Side-chain swaps in a nanobody against ribosomal protein S18-alanine N-acetyltransferase

The target, ribosomal protein S18-alanine N-acetyltransferase from Actinomycetes: MRTAADRPAGVGSRAVVRPMRWQDLAQVTALEERLYPDSAWSPAMWWGELAARPRRHYLVVDLDPDSPRPVVAGYAGLTLAGHTADVMTIGVDPAQRGLGRGGELLSALHEHARGRGAREMLLEVRADNRAALALYAAHGYRTVSVRRGYYQPAGVDAIVQRHELSGGPALTGD

The starting nanobody: QVQLVETGGGLVQPGGSLRLSCTASGFSFGFSRMTWYRQAPGKQRELVAVISRRGGGTNYTDSVRGRFTISRDNTKNMVYLQMNSLKPEDTAVYYCNVEYDDSWGQGTQVTVSS

Structure prediction before any mutation:
Amino acid sequence: MRTAADRPAGVGSRAVVRPMRWQDLAQVTALEERLYPDSAWSPAMWWGELAARPRRHYLVVDLDPDSPRPVVAGYAGLTLAGHTADVMTIGVDPAQRGLGRGGELLSALHEHARGRGAREMLLEVRADNRAALALYAAHGYRTVSVRRGYYQPAGVDAIVQRHELSGGPALTGD
Amino acid sequence: QVQLVETGGGLVQPGGSLRLSCTASGFSFGFSRMTWYRQAPGKQRELVAVISRRGGGTNYTDSVRGRFTISRDNTKNMVYLQMNSLKPEDTAVYYCNVEYDDSWGQGTQVTVSS
Repeated sequence: MRTAADRPAGVGSRAVVRPMRWQDLAQVTALEERLYPDSAWSPAMWWGELAARPRRHYLVVDLDPDSPRPVVAGYAGLTLAGHTADVMTIGVDPAQRGLGRGGELLSALHEHARGRGAREMLLEVRADNRAALALYAAHGYRTVSVRRGYYQPAGVDAIVQRHELSGGPALTGD
Repeated sequence: QVQLVETGGGLVQPGGSLRLSCTASGFSFGFSRMTWYRQAPGKQRELVAVISRRGGGTNYTDSVRGRFTISRDNTKNMVYLQMNSLKPEDTAVYYCNVEYDDSWGQGTQVTVSS
């Protein structure tokens, strides 16, 4: 018989998307270096980002939210300027791909942006990233421009996409 | 507070080269897209080049594509514009800027004339 305090991380627990905290940064930076080995944001840069709220909003997927030791399986963030939100990053642990984690993070970013008055969300994605393009299409993103040869040195195009966050009046007003 | 300082402008002959630098402070530089703009006398400020937050992506207005190169050094909070094959039409004050901000530096004058 096991208590909640004794359960292995991620076993029998429901994953949640929650605000990123400074205690998450060791796991976030480790995942960042796996996902972006040539261009990872450093631990010092991430610390600076958490100090720069509220214009920046960062989230994590926590596989064991009832534990004092979180298990970070993904992260995402946005920046907000006026009525426009822009996706900073969405990163998911490869072991957690195919489980809807990217969609959970994206939906939480949309909810936050709508709550802050944004009317649109923008992002850039590699033209050869079929999984990300499929995810964004499922969430109502449409292409608004193509930046040819954007990602160097390979010369891969960037697809700039937009999702409208508000089609009518806000439920709570401004 | 966002502060942006542009340097490296000057007088150069057509076909010449210049390298502009922008020192940035007061914001999370490494997490920000950076741009170069230019403004010729009597004209509106126009976008010249943009560089992605991690530095792996770049884009240019058509009139400079293939001649100008934007780059960044996130350890020094610097963004650069290498300008080659300069033309009289490139004469302008050049500004760097950070995404989603309307603070501007004084810019640096580039003059291309024979």

The site spanned several parts of the target. Helices supplied Glu32, Met45 and Glu49, strands supplied Arg56, Asp86, Met88 and Glu124, and loops supplied Tyr36, Trp41 and Tyr150. All three of the nanobody's binding loops, CDR1, CDR2 and CDR3, met this surface. Residues are numbered sequentially along each chain, without an antibody numbering scheme.

Every structure, and every verdict on whether a swap helped, hurt or left binding unchanged, came from computation rather than measurement. Each variant was made from the running best, initially the starting nanobody, and compared with it.

1. Changing arginine 54 to lysine in CDR2 sharply lowered predicted affinity. The arginine had formed a salt bridge with the target's Glu32 and packed against its Tyr36, Ser39 and Trp41. The variant could not be placed reliably on the target. Since lysine keeps the positive charge, the site probably also needed arginine's reach and its flat guanidinium group, which suits aromatic neighbours.

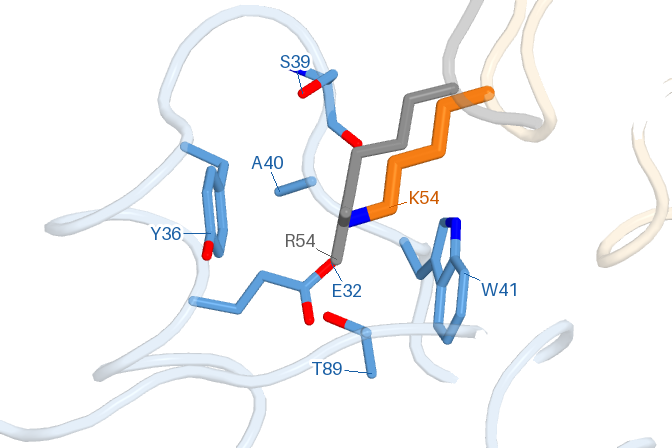
Arginine 54 to lysine near the target's Glu32, Tyr36 and Trp41, with the old side chain gray, the new one orange and target residues blue. The close-ups each come from a single predicted structure, whose polar contacts are dashed; the discussion ignores those that don't recur across predictions.

2. With glycine 30 changed to methionine in CDR1, the variant ranked far worse. The glycine backbone had made a hydrogen bond to the target's Trp41, and no dependable pose emerged after the swap. Methionine has the same backbone groups, so the likelier difficulty was a lack of room or a loop shape that favored glycine.

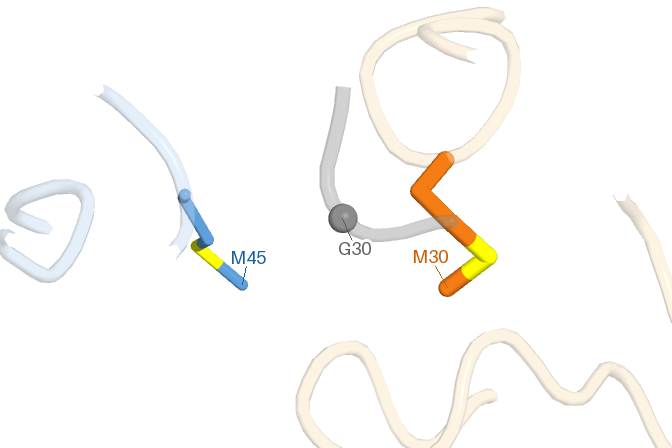
Glycine 30 to methionine beside the target's Met45.

3. The swap of phenylalanine 31 to tyrosine in CDR1 caused a large fall in predicted affinity. The ring had nestled among the target's Trp41, Met45, Trp46, Glu49 and Met88, while the backbone hydrogen-bonded to the target's Arg56. The variant's position was uncertain, but this largely nonpolar pocket may have had neither space nor a partner for an added hydroxyl.

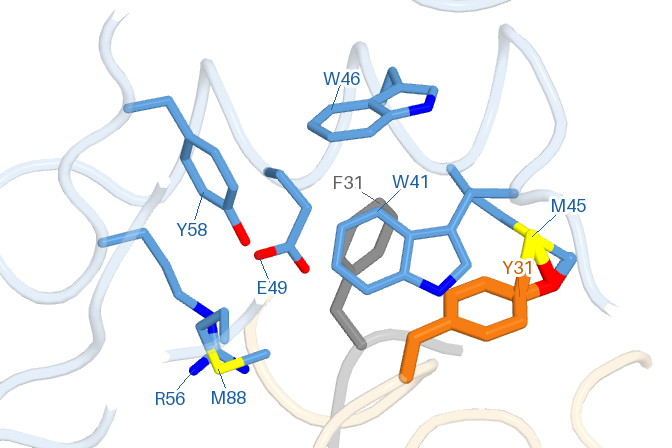
Phenylalanine 31 to tyrosine among the target's Trp41, Met45, Trp46, Glu49 and Met88.

4. Changing glycine 57 to valine in CDR2 gave a variant that ranked much worse and had no trustworthy pose. The glycine had only grazed the target's Tyr150 and Tyr151. However, its neighbours in the nanobody, Gly56 and Thr58, made backbone hydrogen bonds with the backbones of the target's Gln152 and Tyr150, respectively. A branched side chain between them may have disturbed that pairing.

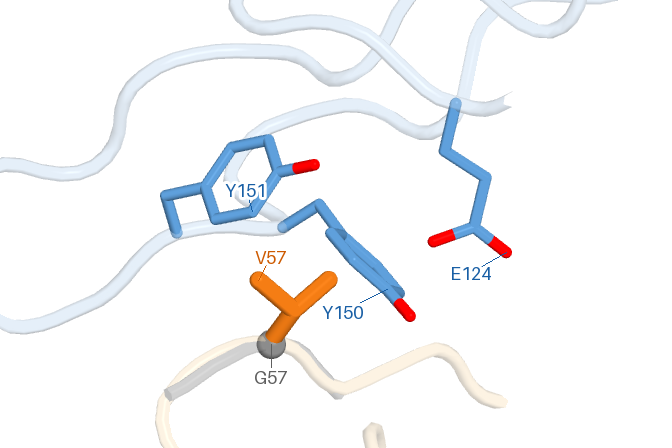
Glycine 57 to valine near the target's Tyr150 and Tyr151, with the variant superimposed on the earlier design's pose.

5. Predicted affinity fell on changing tyrosine 100 to asparagine in CDR3. The tyrosine had lain against Thr79, Ala81 and Asp86 on the target's strands and hydrogen-bonded to that aspartate. The variant's contacts could not be established. Asparagine can also form hydrogen bonds, but it is much shorter and probably could not cover the same surface.

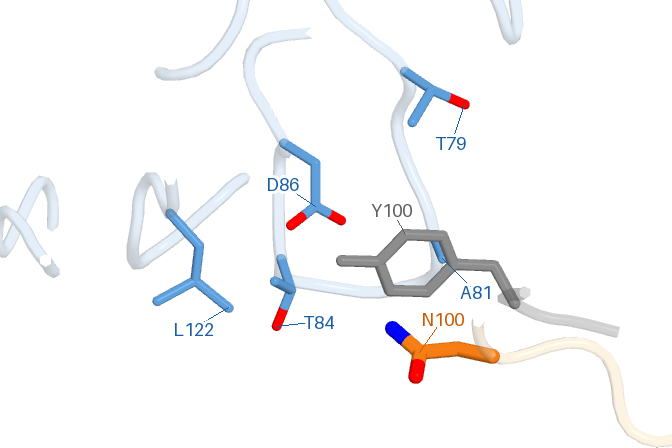
Tyrosine 100 to asparagine near the target's Thr79, Ala81 and Asp86.

6. Swapping glycine 30 to aspartate in CDR1 ranked far worse. As with methionine, the pose became uncertain, so the backbone bond to the target's Trp41 could not be confirmed. That a short, charged side chain and a long, nonpolar one both fared badly suggested a need for glycine's small size or flexibility.

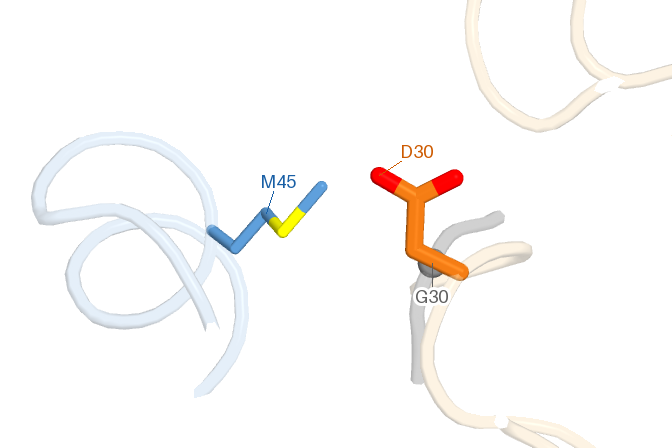
Glycine 30 to aspartate beside the target's Met45.

7. The variant changing tyrosine 100 to lysine in CDR3 ranked worse. Lysine might in principle have paired with the target's Asp86, but no convincing complex was obtained. Both lysine and asparagine lack the ring that had rested on the target's Thr79 and Ala81, so a polar group alone seemed insufficient here.

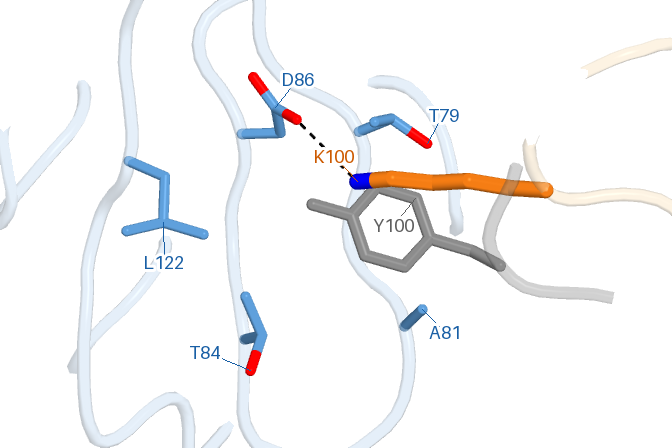
Tyrosine 100 to lysine near the target's Thr79, Ala81 and Asp86.

8. Changing serine 32 to alanine in CDR1 brought a steep drop in predicted affinity. The serine had hydrogen-bonded to the target's Arg56, and alanine leaves a methyl group in place of its polar side chain. With no reliable pose for the variant, the contacts could not show whether the missing bond or some effect on the loop was responsible.

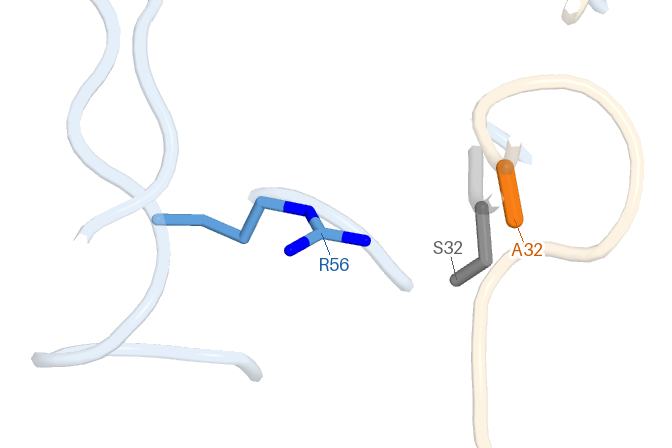
Serine 32 to alanine beside the target's Arg56.

9. The swap of phenylalanine 31 to arginine in CDR1 ranked far worse and left the pose unresolved. Although the target's Glu49 offered a possible partner, the swap brought a charge to the pocket formed by its Trp41, Met45 and Trp46, close to its positive Arg56. Together with the tyrosine variant, this suggested that the pocket preferred a wholly nonpolar ring.

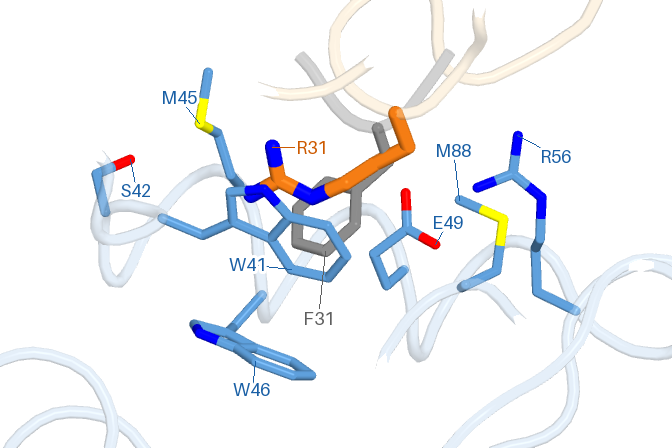
Phenylalanine 31 to arginine among the target's Trp41, Met45, Trp46, Glu49 and Arg56.

10. Predicted affinity rose when serine 32 was changed to glycine in CDR1, and this variant became the running best. The hydrogen bond to the target's Arg56 gave way to faint contact with its Arg56 and Met88. Elsewhere, the nanobody's framework residue Asn74 came to rest on the target's Met45. The nanobody's Ser28 lost a hydrogen bond to the target's Glu49, and its Phe31 and Arg54 stopped packing on the target's Met88 and Ser39, respectively. The serine's bond was evidently dispensable, so its loss alone could not explain the alanine result. Glycine may have let the loop settle in a way that alanine did not.

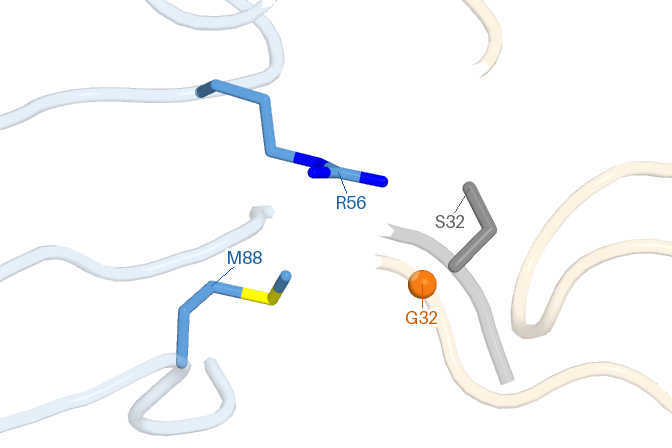
Serine 32 to glycine near the target's Arg56 and Met88.

11. On this new background, changing glycine 57 to tyrosine in CDR2 ranked far worse. The glycine's slight contact with the target's Tyr150 and Tyr151 was replaced by an uncertain pose. Valine had fared similarly, which suggested that this stretch of backbone needed glycine to lie properly along the target loop.

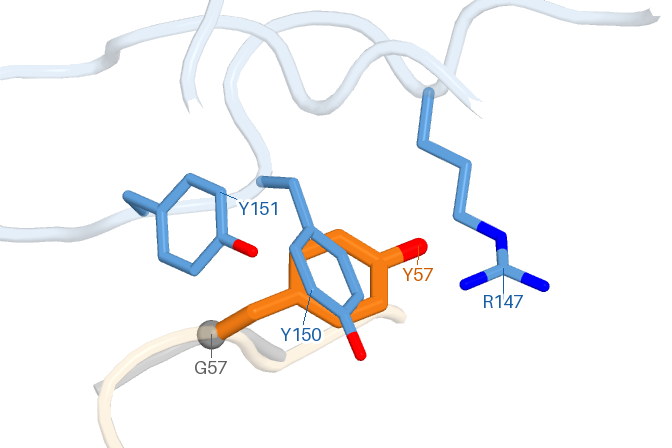
Glycine 57 to tyrosine near the target's Arg147, Tyr150 and Tyr151, with the variant overlaid on the earlier design's pose.

12. Swapping isoleucine 51 to leucine in CDR2 greatly reduced predicted affinity. The isoleucine had hardly met the target, just brushing its Tyr150, and the variant could not be positioned with confidence. The contacts did not explain so large an effect. Moving the side chain's branch point may have altered the packing that supported CDR2.

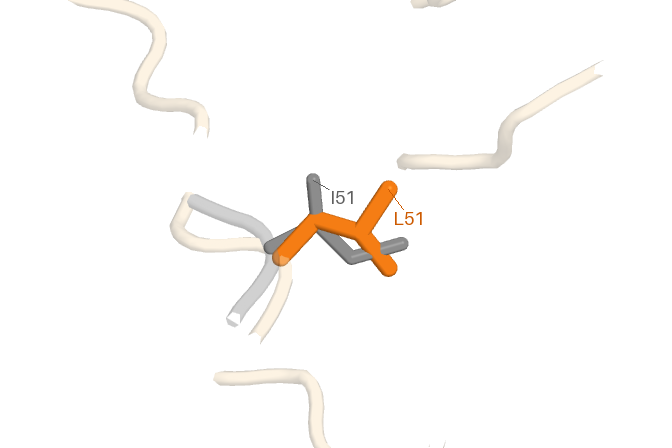
Isoleucine 51 to leucine, with no target residue near enough to be drawn.

13. With glycine 56 changed to tyrosine in CDR2, the variant ranked about the same, and the swap was not kept. The backbone hydrogen bond with the target's Gln152 survived, and the tyrosine added packing and a hydrogen bond with the target's Ser39. The nanobody's Arg33 also gained packing on the target's Glu124. This position had room for a large side chain, but the extra contacts brought no clear predicted benefit.

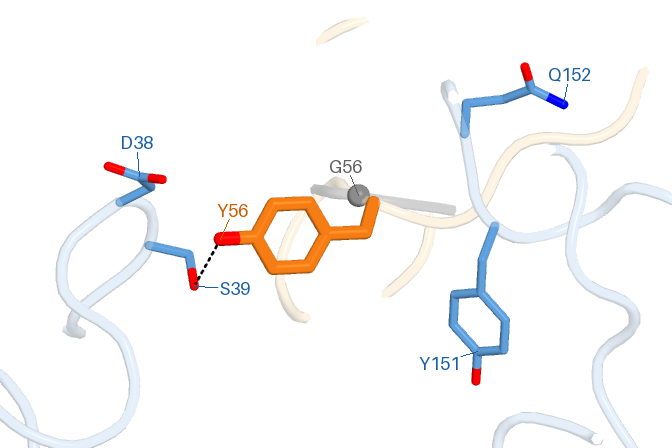
Glycine 56 to tyrosine near the target's Ser39 and Gln152.

14. Changing valine 50 to leucine in CDR2 ranked better, and this variant took over as the running best. Valine had only skimmed the target's Tyr150, whereas the longer leucine packed against it, plausibly filling a gap beside the aromatic ring. The nanobody's Arg33 again packed on the target's Glu124. Because that contact had also appeared in the previous variant without a gain, the leucine's own packing was the likelier cause.

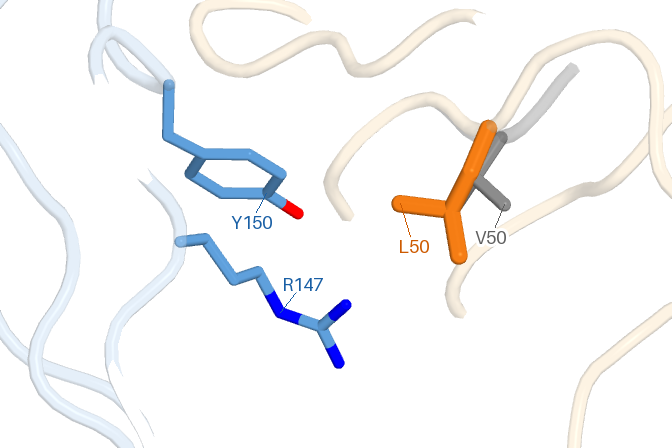
Valine 50 to leucine near the target's Arg147 and Tyr150.

15. The swap of serine 28 to glutamine in CDR1 left predicted affinity essentially unchanged and was not carried forward. The serine had already lost its bond to the target's Glu49 when glycine entered position 32. Neither it nor the longer glutamine held a lasting contact with the target, which probably explained the indifference.

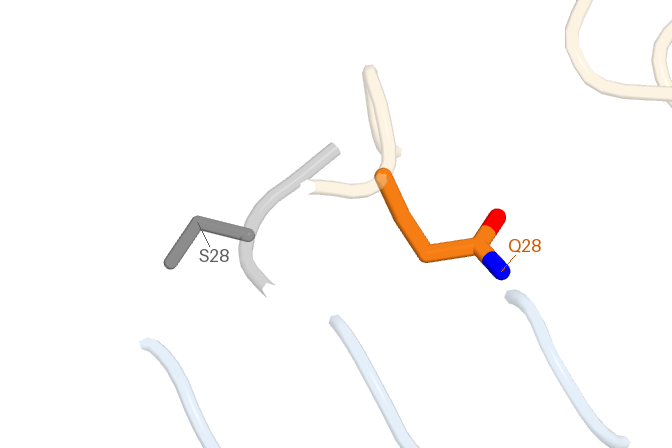
Serine 28 to glutamine, with the old nanobody superimposed on the new pose and no target residue close enough to be drawn.

16. Changing arginine 53 to glutamate in CDR2 ranked far worse. The arginine had formed a salt bridge with the target's Asp86, hydrogen-bonded to the backbone of its Val87 and packed on its Met88. Glutamate instead put a negative charge near the target's Asp86 and Glu124, where repulsion was likely. The nanobody's Tyr100 also lost its packing on the target's Thr79 and Ala81 and its hydrogen bond to Asp86. Other contacts appeared but did not compensate: the nanobody's Leu50 packed on the target's Arg147, its Glu99 formed a salt bridge with that arginine, and its Arg54 again met the target's Ser39.

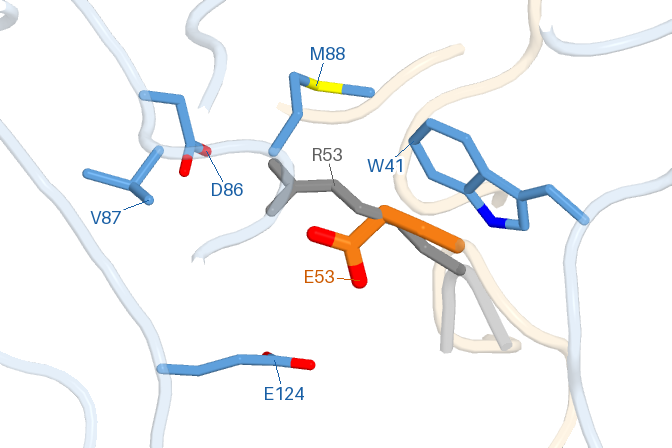
Arginine 53 to glutamate near the target's Asp86, Val87, Met88 and Glu124.

The best design overall carried two swaps, serine 32 to glycine and valine 50 to leucine. It ranked far better than the starting nanobody, although its predicted interface was only moderately confident.

Its sequence: QVQLVETGGGLVQPGGSLRLSCTASGFSFGFGRMTWYRQAPGKQRELVALISRRGGGTNYTDSVRGRFTISRDNTKNMVYLQMNSLKPEDTAVYYCNVEYDDSWGQGTQVTVSS

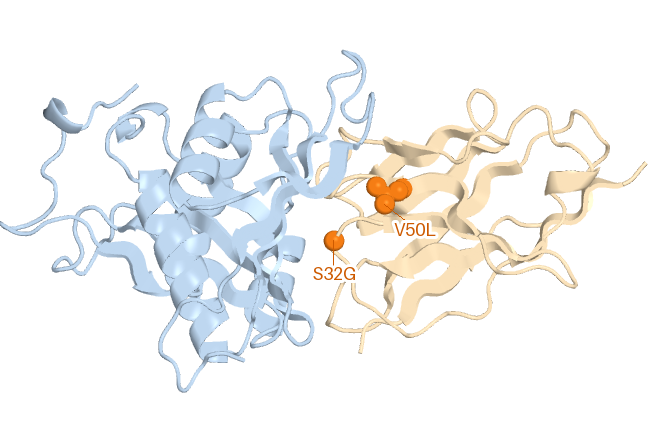
The whole final complex, with the target pale blue, the nanobody pale orange and the side chains that differ from the start shown as orange spheres.

For this target, the predictions favored a binder that met the acidic residues with arginines. In the final model, the nanobody's Arg53 paired with the target's Asp86, and its Arg54 paired with the target's Glu32 while packing on Tyr36 and Trp41 and hydrogen-bonding to Thr89. The nanobody's Arg33, which was never varied, bridged the target's Asp86 and Glu124. Around these charges, the predictions favored phenylalanine at binder position 31 against the target's Met45 and Glu49, tyrosine at 100 over the target's Thr79, Ala81 and Asp86, and leucine at 50 against the target's Tyr150.

They also favored glycine at binder positions 30, 32 and 57 and isoleucine at 51, probably for fit or loop shape, with the backbone at 56 and 58 paired to the target's Gln152 and Tyr150. Binder positions 28 and 56 tolerated the swaps tried without clear gain. The changes to avoid, by these predictions, were an acid at 53, a hydroxyl or charge at 31, loss of the ring at 100, and added bulk at 30 or 57. Even seemingly mild swaps, to alanine at 32, leucine at 51 or lysine at 54, carried a large predicted cost.